# Side-chain swaps in an antibody Fv against RteC

The target is the RteC protein from Prevotella: MDIDKLITEALDKVNKEIEKSRTGKDTDRALPIAMLLNIKLELTKMLGILDKTKYHPSYPRFLLDYPDTKLADILLDVSYKYKKMT

The starting Fv, with each chain numbered sequentially: VH: QVQLVQSGAEVKKPGASVKVSCKAFGYTFTDRLIHWVRQAPGQGLEWVGWIFPRNGKTRYAQKFQGRVTMTRDTSISTAYMELSRLRSDDTAVYYCARLRKTEDGFILSWGQGTMVTVSS VL: DIQMTQSPSSVSASVGDRVTIACQASQYKYMPLNWYQQRPGKAPQLLIYAADDLESGVPSRFSGSGSGTDFTLTINSLQPEDFATYYCQQLTLSTSTFGGGTKLEIK

Here is the predicted structure of the unmutated complex.
Amino acid sequence: MDIDKLITEALDKVNKEIEKSRTGKDTDRALPIAMLLNIKLELTKMLGILDKTKYHPSYPRFLLDYPDTKLADILLDVSYKYKKMT
Amino acid sequence: QVQLVQSGAEVKKPGASVKVSCKAFGYTFTDRLIHWVRQAPGQGLEWVGWIFPRNGKTRYAQKFQGRVTMTRDTSISTAYMELSRLRSDDTAVYYCARLRKTEDGFILSWGQGTMVTVSS
Amino acid sequence: DIQMTQSPSSVSASVGDRVTIACQASQYKYMPLNWYQQRPGKAPQLLIYAADDLESGVPSRFSGSGSGTDFTLTINSLQPEDFATYYCQQLTLSTSTFGGGTKLEIK
């Protein structure tokens, strides 16, 4: 799957999780809303800058506190593939 | 220097329990997952599970569910793995390892290992 | 859960040979892959992380490649000290899975 499609899918999942948080439907395993909003900004920037030498997302380091969180695993995979793109 | 120092070798009888300790030095103990991995003599590496020292959350490999308990004491920067109802095929070297994020992935930084021998 | 299949399970080769060891994941998900060397009686030592990144101090005759579900470790110009067992590992934030190992014997 192309990196731009992976980022777009991750943005959709983040937006859905933001909506759950704003409507009180999130779980106690959810990422904090402030973190989700920052990740949304970073994913948007990554999609606009498909060049690993010009942008390095910072969000991965904050996800280390959320083991066994499906969205965190997805976001770590996206950052890995962004850094490995050619 | 970042280091994990494990407790010494153990000899146990079948049916007993063993508790291996893993003391962390040189980093903030609560910031990183501690994994446990074992290796029976002449055999491959086998993941047992992890503990997150900050909150005590654990995940165990299915094979060990119900027999393994991982705990920690943050006041002395020490993680523990206890394996109960020991069998002879639990004879192995047990490693603790600190999870570390690199720019491009994850790595484990390993302790020295603890030999556990289960024999009658 | 993901299974990691290594091949071959053992190989015999001569000093100076090129050896390739394969590792295949049962499915593609989030998959940074590491390679370890384990000499007899010693703890495993990291050789390669994130599929193709050499650990500090590892000789350049070792290289890793691959993506998706298929990965290889290559040793160019085999040396006597390379007699060991080699393991692949899939390591994420939440899980770790090891391959079954490949024993390299040098003649």
């Amino acid at each position: 799957m192309d990196i731009d499609k992976l980022i777009t899918e991750a943005l959709d999942k983040v937006n859905k999780e933001i909506e759950k948080s704003r409507t009180g439907k999130d779980t106690d395993r959810a990422l904090p809303i402030a973190m989700l909003l920052n990740i949304k900004l970073e994913l948007t920037k990554m999609l606009g800058i498909l060049d690993k030498t010009k942008y390095h997302p910072s969000y991965p380091r904050f996800l280390l506190d959320y083991p066994d969180t499906k969205l965190a695993d997805i976001l770590l995979d996206v950052s890995y593939k962004y850094k490995k793109m050619t | 220097q970042v280091q994990l120092v494990q407790s010494g070798a153990e000899v146990k009888k079948p049916g007993a329990s063993v508790k291996v300790s893993c003391k962390a030095f040189g980093y903030t103990f609560t910031d990183r997952l501690i994994h446990w991995v074992r290796q029976a003599p002449g055999q491959g590496l086998e993941w047992v599970g992890w503990i997150f020292p900050r909150n005590g959350k654990t995940r165990y490999a299915q094979k060990f569910q119900g027999r393994v308990t991982m705990t920690r004491d943050t006041s002395i920067s020490t993680a523990y793995m206890e394996l109960s109802r020991l069998r002879s095929d639990d004879t192995a070297v047990y490693y603790c390892a600190r999870l570390r994020k690199t720019e491009d992935g994850f790595i484990l930084s390993w302790g020295q290992g603890t030999m556990v021998t289960v024999s009658s | 859960d993901i299974q990691m299949t290594q091949s071959p399970s053992s190989v015999s080769a001569s000093v100076g040979d090129r050896v390739t060891i394969a590792c295949q994941a049962s499915q593609y998900k989030y998959m940074p892959l590491n390679w370890y060397q384990q000499r007899p009686g010693k703890a495993p030592q990291l050789l390669i992380y994130a599929a193709d990144d050499l650990e500090s101090g590892v000789p350049s005759r070792f290289s890793g490649s691959g993506s998706g579900t298929d990965f290889t470790l290559t040793i160019n110009s085999l040396q006597p000290e390379d007699f060991a067992t080699y393991y692949c590992q899939q390591l994420t934030l939440s899980t770790s899975t090891f391959g079954g190992g490949t024993k390299l014997e040098i003649k």

All structures and outcomes here come from computation, not from experiment.

## Heavy F52->R / K101->L

Heavy F52 rests on target D65 and P67, while heavy K101 touches target L64 near the like-charged K83. The variant ranks far worse than the starting reference and has no reliable pose. Losing the aromatic ring may be responsible, but the swaps cannot be separated.

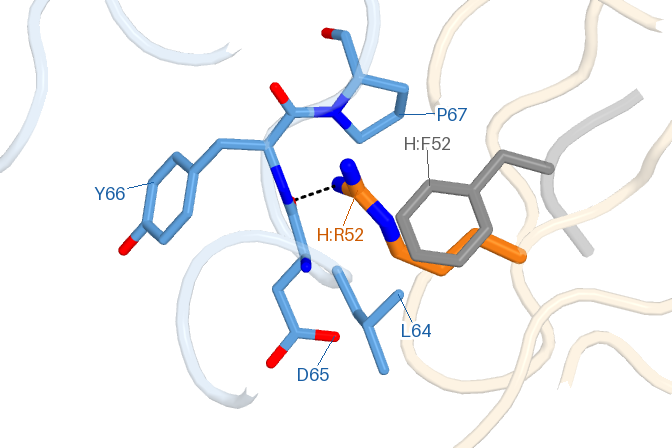
Heavy F52->R beside target D65 and P67, with the old side chain gray, the new one orange and target residues blue. Each close-up shows one of several predicted models, with close polar atoms joined by dashes; the description keeps to bonds found in a majority of the models.

## Heavy F52->N / light M31->R / light S94->R

Heavy F52 covers target D65 and P67, light M31 grazes target D77, and light S94 hydrogen-bonds to the target D68 backbone. These swaps are predicted to destabilize the complex. In a different pose, light R31 and R94 form salt bridges with target D73 and D68, respectively, but heavy N52 makes no lasting contact. The added charge pairs apparently cannot replace the ring's packing.

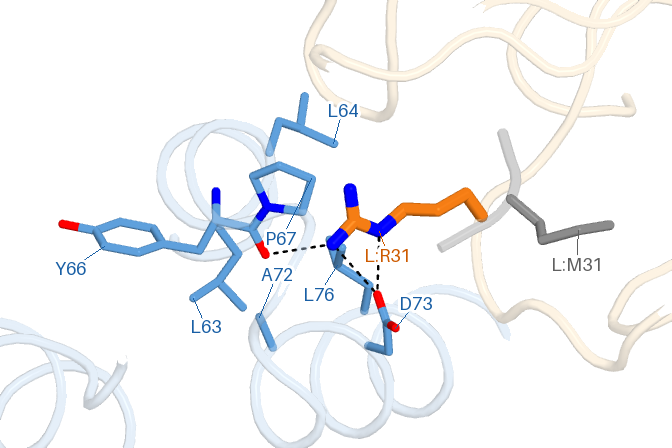
Light M31->R near target Y66, D73 and L76, with the old binder overlaid on the new pose.

## Heavy F52->I / R59->I / F106->W

Heavy F52 lies against target D65 and P67, heavy R59 pairs with target D68, and heavy F106 meets target L64 and L76. Expected affinity falls sharply. With no dependable pose, contacts cannot explain why.

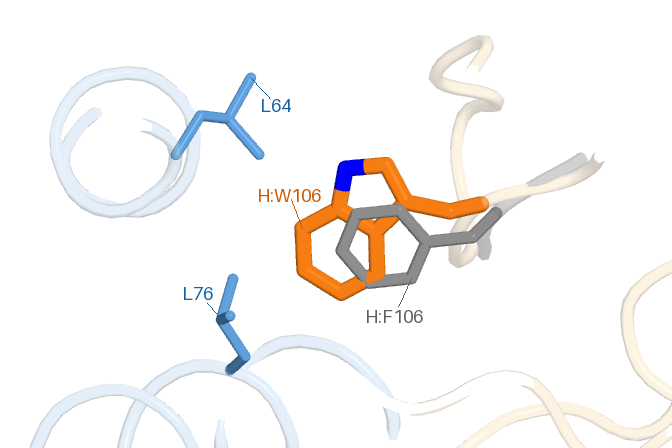
Heavy F106->W near target L64 and L76, overlaid on the reference pose.

## Heavy L33->Y / W50->Y

Both original residues touch target P67, and heavy W50 also reaches target D68. This variant ranks worse. The pose shifts, neither tyrosine holds a contact, and heavy F52 loses its packing. New polar contacts form elsewhere, but probably do not make up for uncovering the proline.

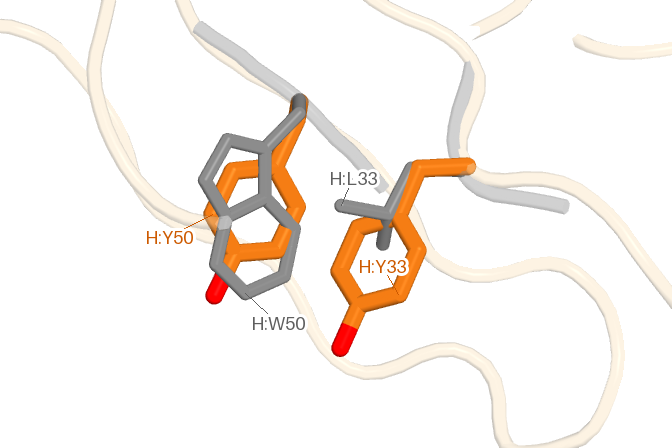
Heavy L33->Y / W50->Y, with the old binder overlaid on the new pose and no target residue near enough to draw.

## Heavy L33->W

Heavy L33 sits against target P67. Tryptophan here is predicted to destabilize the complex greatly, and no convincing pose emerges. The space beside the proline may be too tight for a large ring.

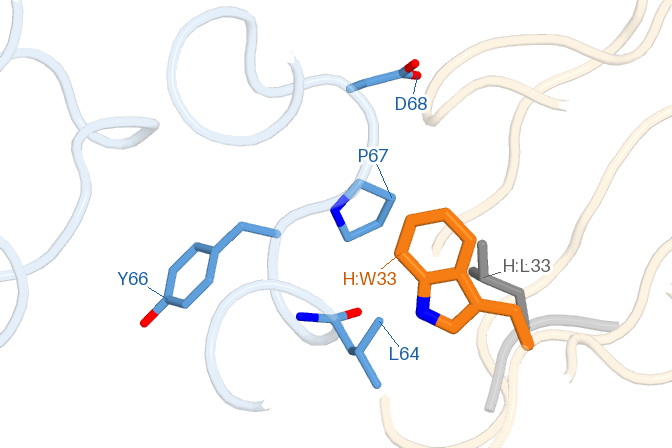
Heavy L33->W near target P67 and D68, overlaid on the reference pose.

## Heavy K101->Y

Heavy K101 touches target L64, with its positive charge close to target K83. The swap ranks better, and this variant becomes the reference. Heavy Y101 lies against target P60 and L64 and hydrogen-bonds to target K83. Tyrosine likely helps by removing repulsion while offering a ring to the nonpolar surface and a hydroxyl to the lysine.

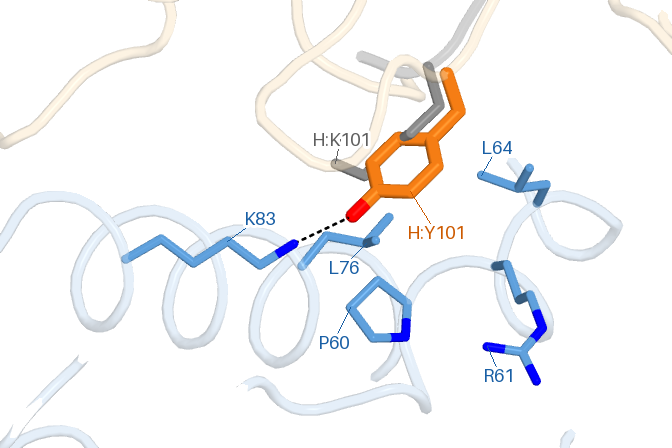
Heavy K101->Y among target P60, L64 and K83.

## Heavy Y101->H / E103->A

Heavy Y101 contacts target P60, L64 and K83, and the heavy E103 backbone hydrogen-bonds to that same lysine. The pair ranks far worse and yields no trustworthy pose. Histidine may cover less nonpolar surface, while alanine removes a negative charge near target K83.

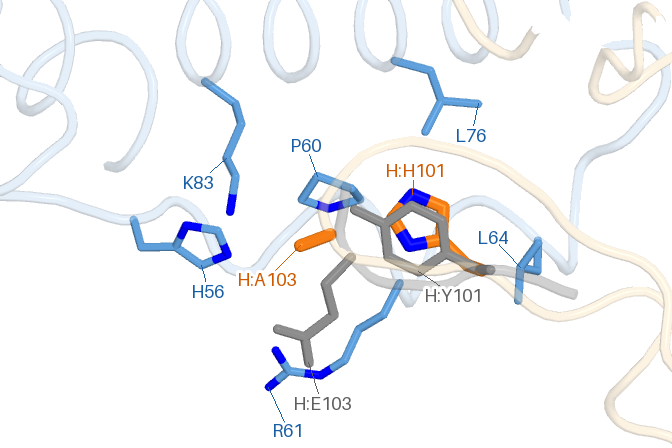
Heavy Y101->H / E103->A near target P60, L64 and K83.

## Heavy R54->K / light K29->Y / light P32->G

Heavy R54 forms a salt bridge with target D65, light K29 brushes target K81, and light P32 leans on target Y80. Together the swaps are expected to enhance affinity, and all enter the reference.

Heavy K54 keeps the bridge and adds packing. Light Y29 lies along target I74 and D77 and hydrogen-bonds to the backbone of target D73 and I74. Light G32 hardly reaches target Y80, but light M31 now settles against target L76 and Y80. Glycine may free the loop to fit this helix, though no single swap can be credited.

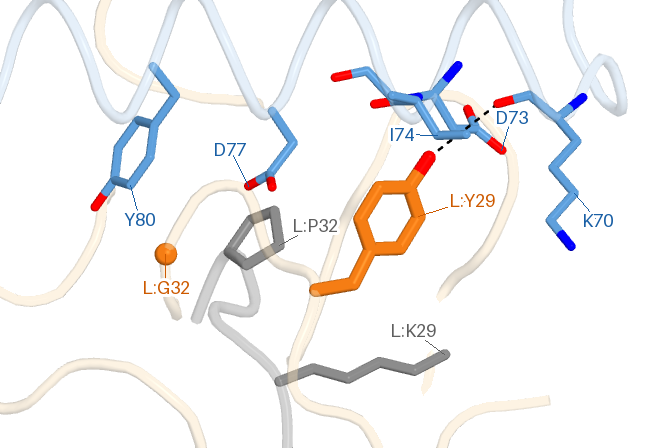
Light K29->Y / P32->G near target D73, I74, D77 and Y80, with the old binder overlaid on the new pose.

## Light L93->M / S94->R

Light L93 nestles among target L64, P67 and L76, while light S94 hydrogen-bonds to target D73 and the D68 backbone. The variant ranks worse. Light M93 additionally reaches target L63, and light R94 pairs with target D68. However, heavy K57 loses its hydrogen bond to the target P67 backbone, and light Y29 leaves target I74. The longer side chains may gain local contacts at the expense of the wider fit.

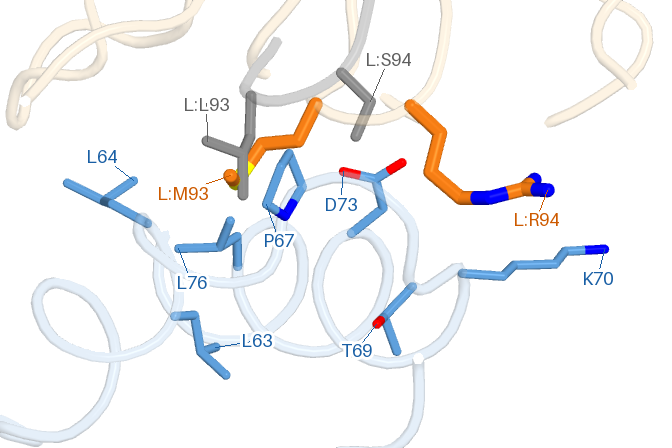
Light L93->M / S94->R near target L63, L64, P67 and K70.

## Light L93->V

Light L93 spans target L64, P67 and L76. Valine is expected to reduce affinity severely, and the pose becomes uncertain. Being shorter and branched nearer the backbone, it probably cannot fill this hydrophobic patch.

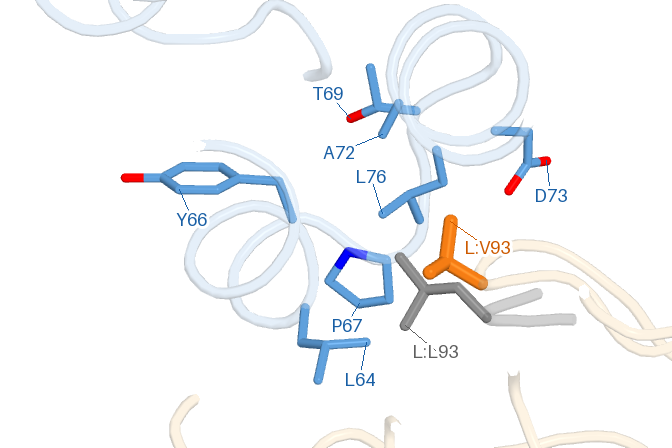
Light L93->V facing target L64, P67 and L76.

## Heavy F52->S / K54->R

Heavy F52 covers target D65 and P67, and heavy K54 both touches and pairs with that aspartate. The prediction is a less stable complex. Heavy R54 retains the salt bridge, but heavy S52 has no persistent contact. The missing ring is a plausible cause, since every variant lacking it fares worse, although always alongside other swaps.

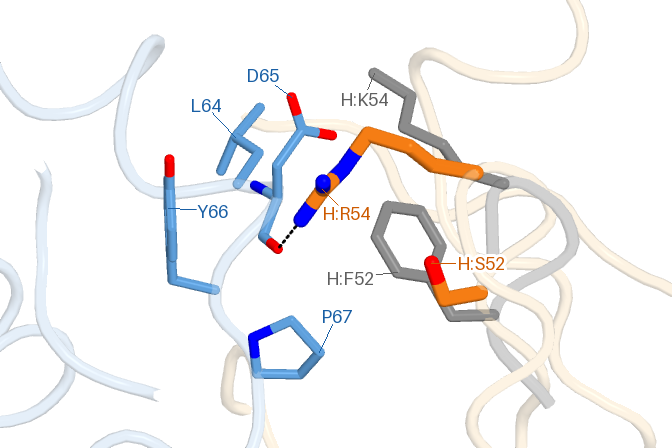
Heavy F52->S / K54->R beside target D65 and P67.

## Heavy D104->N / heavy F106->P / light L93->K

Heavy D104 skims target Y80 and K83. Heavy F106 and light L93 share target L64 and L76, and light L93 also meets target P67. This combination ranks far worse, without a credible pose. Removing a ring and introducing a charge likely spoils the packing on the target's leucines.

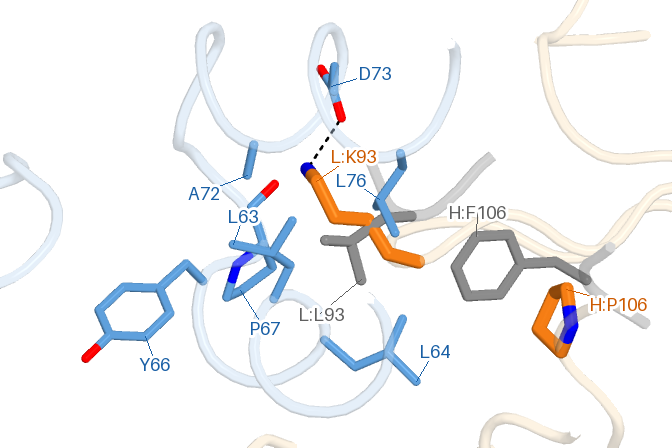
Heavy F106->P / light L93->K near target L64, P67 and L76.

## Heavy K54->Y / light Y28->F

Heavy K54 pairs with target D65, whereas light Y28 only grazes target M1 and K81. Predicted affinity drops steeply, and no pose is well supported. Losing the salt bridge seems the likelier cause, though the missing light-chain hydroxyl could contribute.

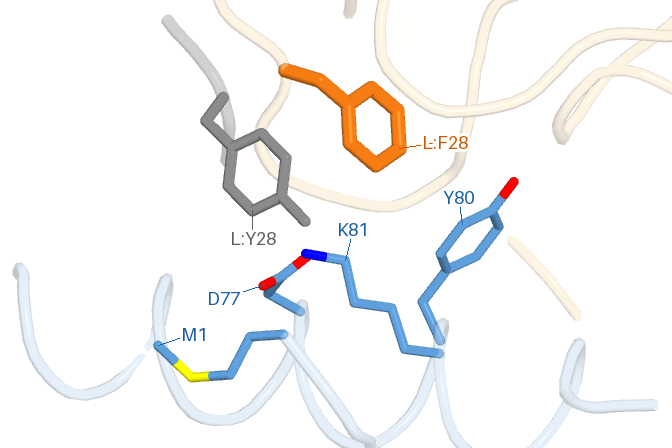
Light Y28->F near target M1 and K81.

## Heavy I107->L / light Y29->V / light T95->Y

Heavy I107 and light T95 have no consistent target contact, while light Y29 engages target D73, I74 and D77. The swaps are predicted to destabilize the complex strongly. Heavy L107 and light Y95 remain unengaged, and light V29 merely brushes target K81. Light Y30 takes over packing on target I74 and D77, but backbone hydrogen bonds made to the target by light Y29, light S94 and heavy K57 disappear, which may explain the loss.

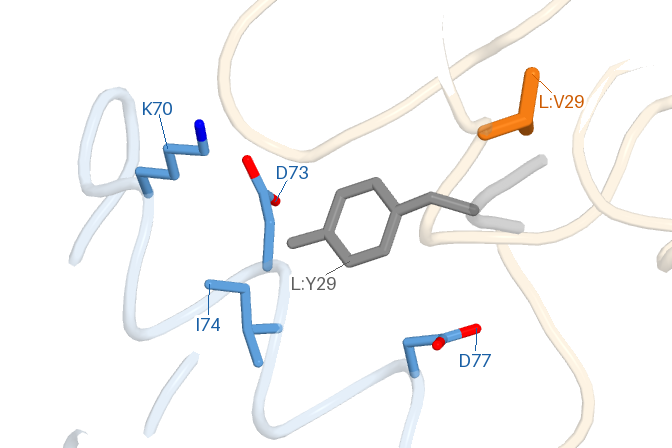
Light Y29->V near target D73, I74 and D77.

## Light Y28->N / S94->T

Light Y28 lightly touches target M1 and K81, and light S94 hydrogen-bonds to target D73 and the D68 backbone. The variant ranks better and becomes the reference.

Light N28 hydrogen-bonds to target K81 through both backbone and side chain. Light T94 does likewise with target D73 and also rests on target P67. Heavy K57 replaces heavy R59 as the partner of target D68, and heavy E103 and D104 gain salt bridges to target K83 and K84, respectively, although heavy Y101 leaves target P60. The benefit may come from either swap or from this broader adjustment.

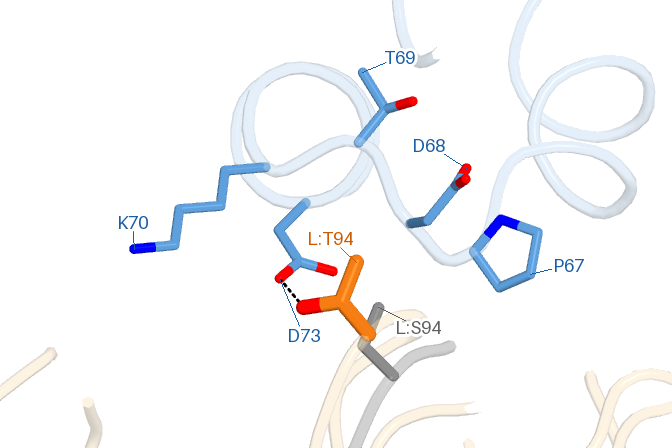
Light S94->T beside target P67, D68 and D73.

## Light T94->A

Light T94 packs against target P67 and D73 and hydrogen-bonds to the latter. Alanine is expected to reduce affinity greatly. It scarcely reaches either residue, and heavy W50 loses contact with target D68. This isolated swap suggests that threonine's hydroxyl and compact bulk anchor the loop.

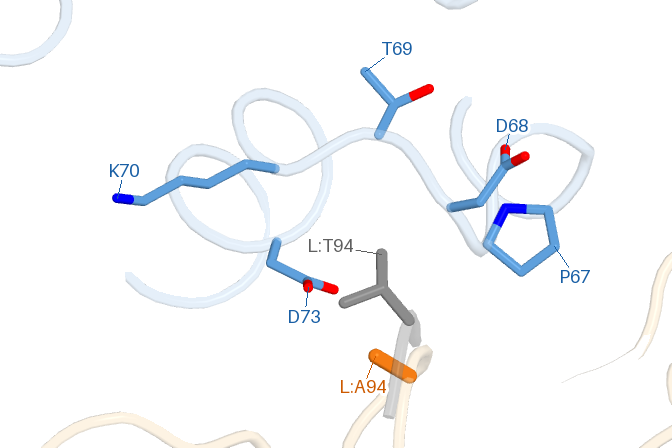
Light T94->A beside target P67, D68 and D73.

## The resulting Fv

The best design carries heavy R54->K / K101->Y and light Y28->N / K29->Y / P32->G / S94->T. It ranks far better than the start, and its interface is predicted with confidence.

Its sequence: VH: QVQLVQSGAEVKKPGASVKVSCKAFGYTFTDRLIHWVRQAPGQGLEWVGWIFPKNGKTRYAQKFQGRVTMTRDTSISTAYMELSRLRSDDTAVYYCARLRYTEDGFILSWGQGTMVTVSS VL: DIQMTQSPSSVSASVGDRVTIACQASQNYYMGLNWYQQRPGKAPQLLIYAADDLESGVPSRFSGSGSGTDFTLTINSLQPEDFATYYCQQLTLTTSTFGGGTKLEIK

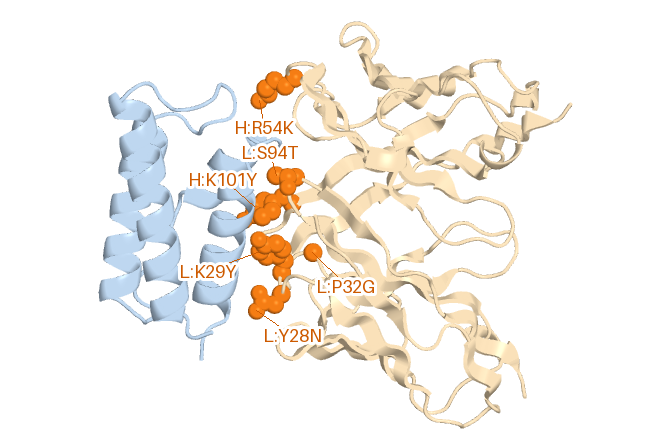
The whole final complex, with the target pale blue, the binder pale orange and side chains that differ from the start as orange spheres.

## What RteC wants from a binder

The predictions favor closely fitted nonpolar side chains over target L64, P67 and L76. Heavy L33, W50 and F52 surround the proline, heavy Y101 and F106 cover the leucines, and light L93 spans both patches.

Along the helix bearing target D73 through K81, they favor packing mixed with hydrogen bonds: light T94 at target D73, light Y29 against target D77, light M31 on target L76 and Y80, and light N28 at target K81. Complementary charges complete the site, with heavy K54 and K57 facing target D65 and D68, and heavy E103 and D104 facing target K83 and K84.

Single swaps argue against tryptophan at heavy 33, lysine at heavy 101, valine at light 93 and alanine at light 94. Combined swaps suggest, less firmly, keeping the rings at heavy 52 and light 29 and the positive charge at heavy 54. They also caution against adding salt bridges at the cost of packing around target P67.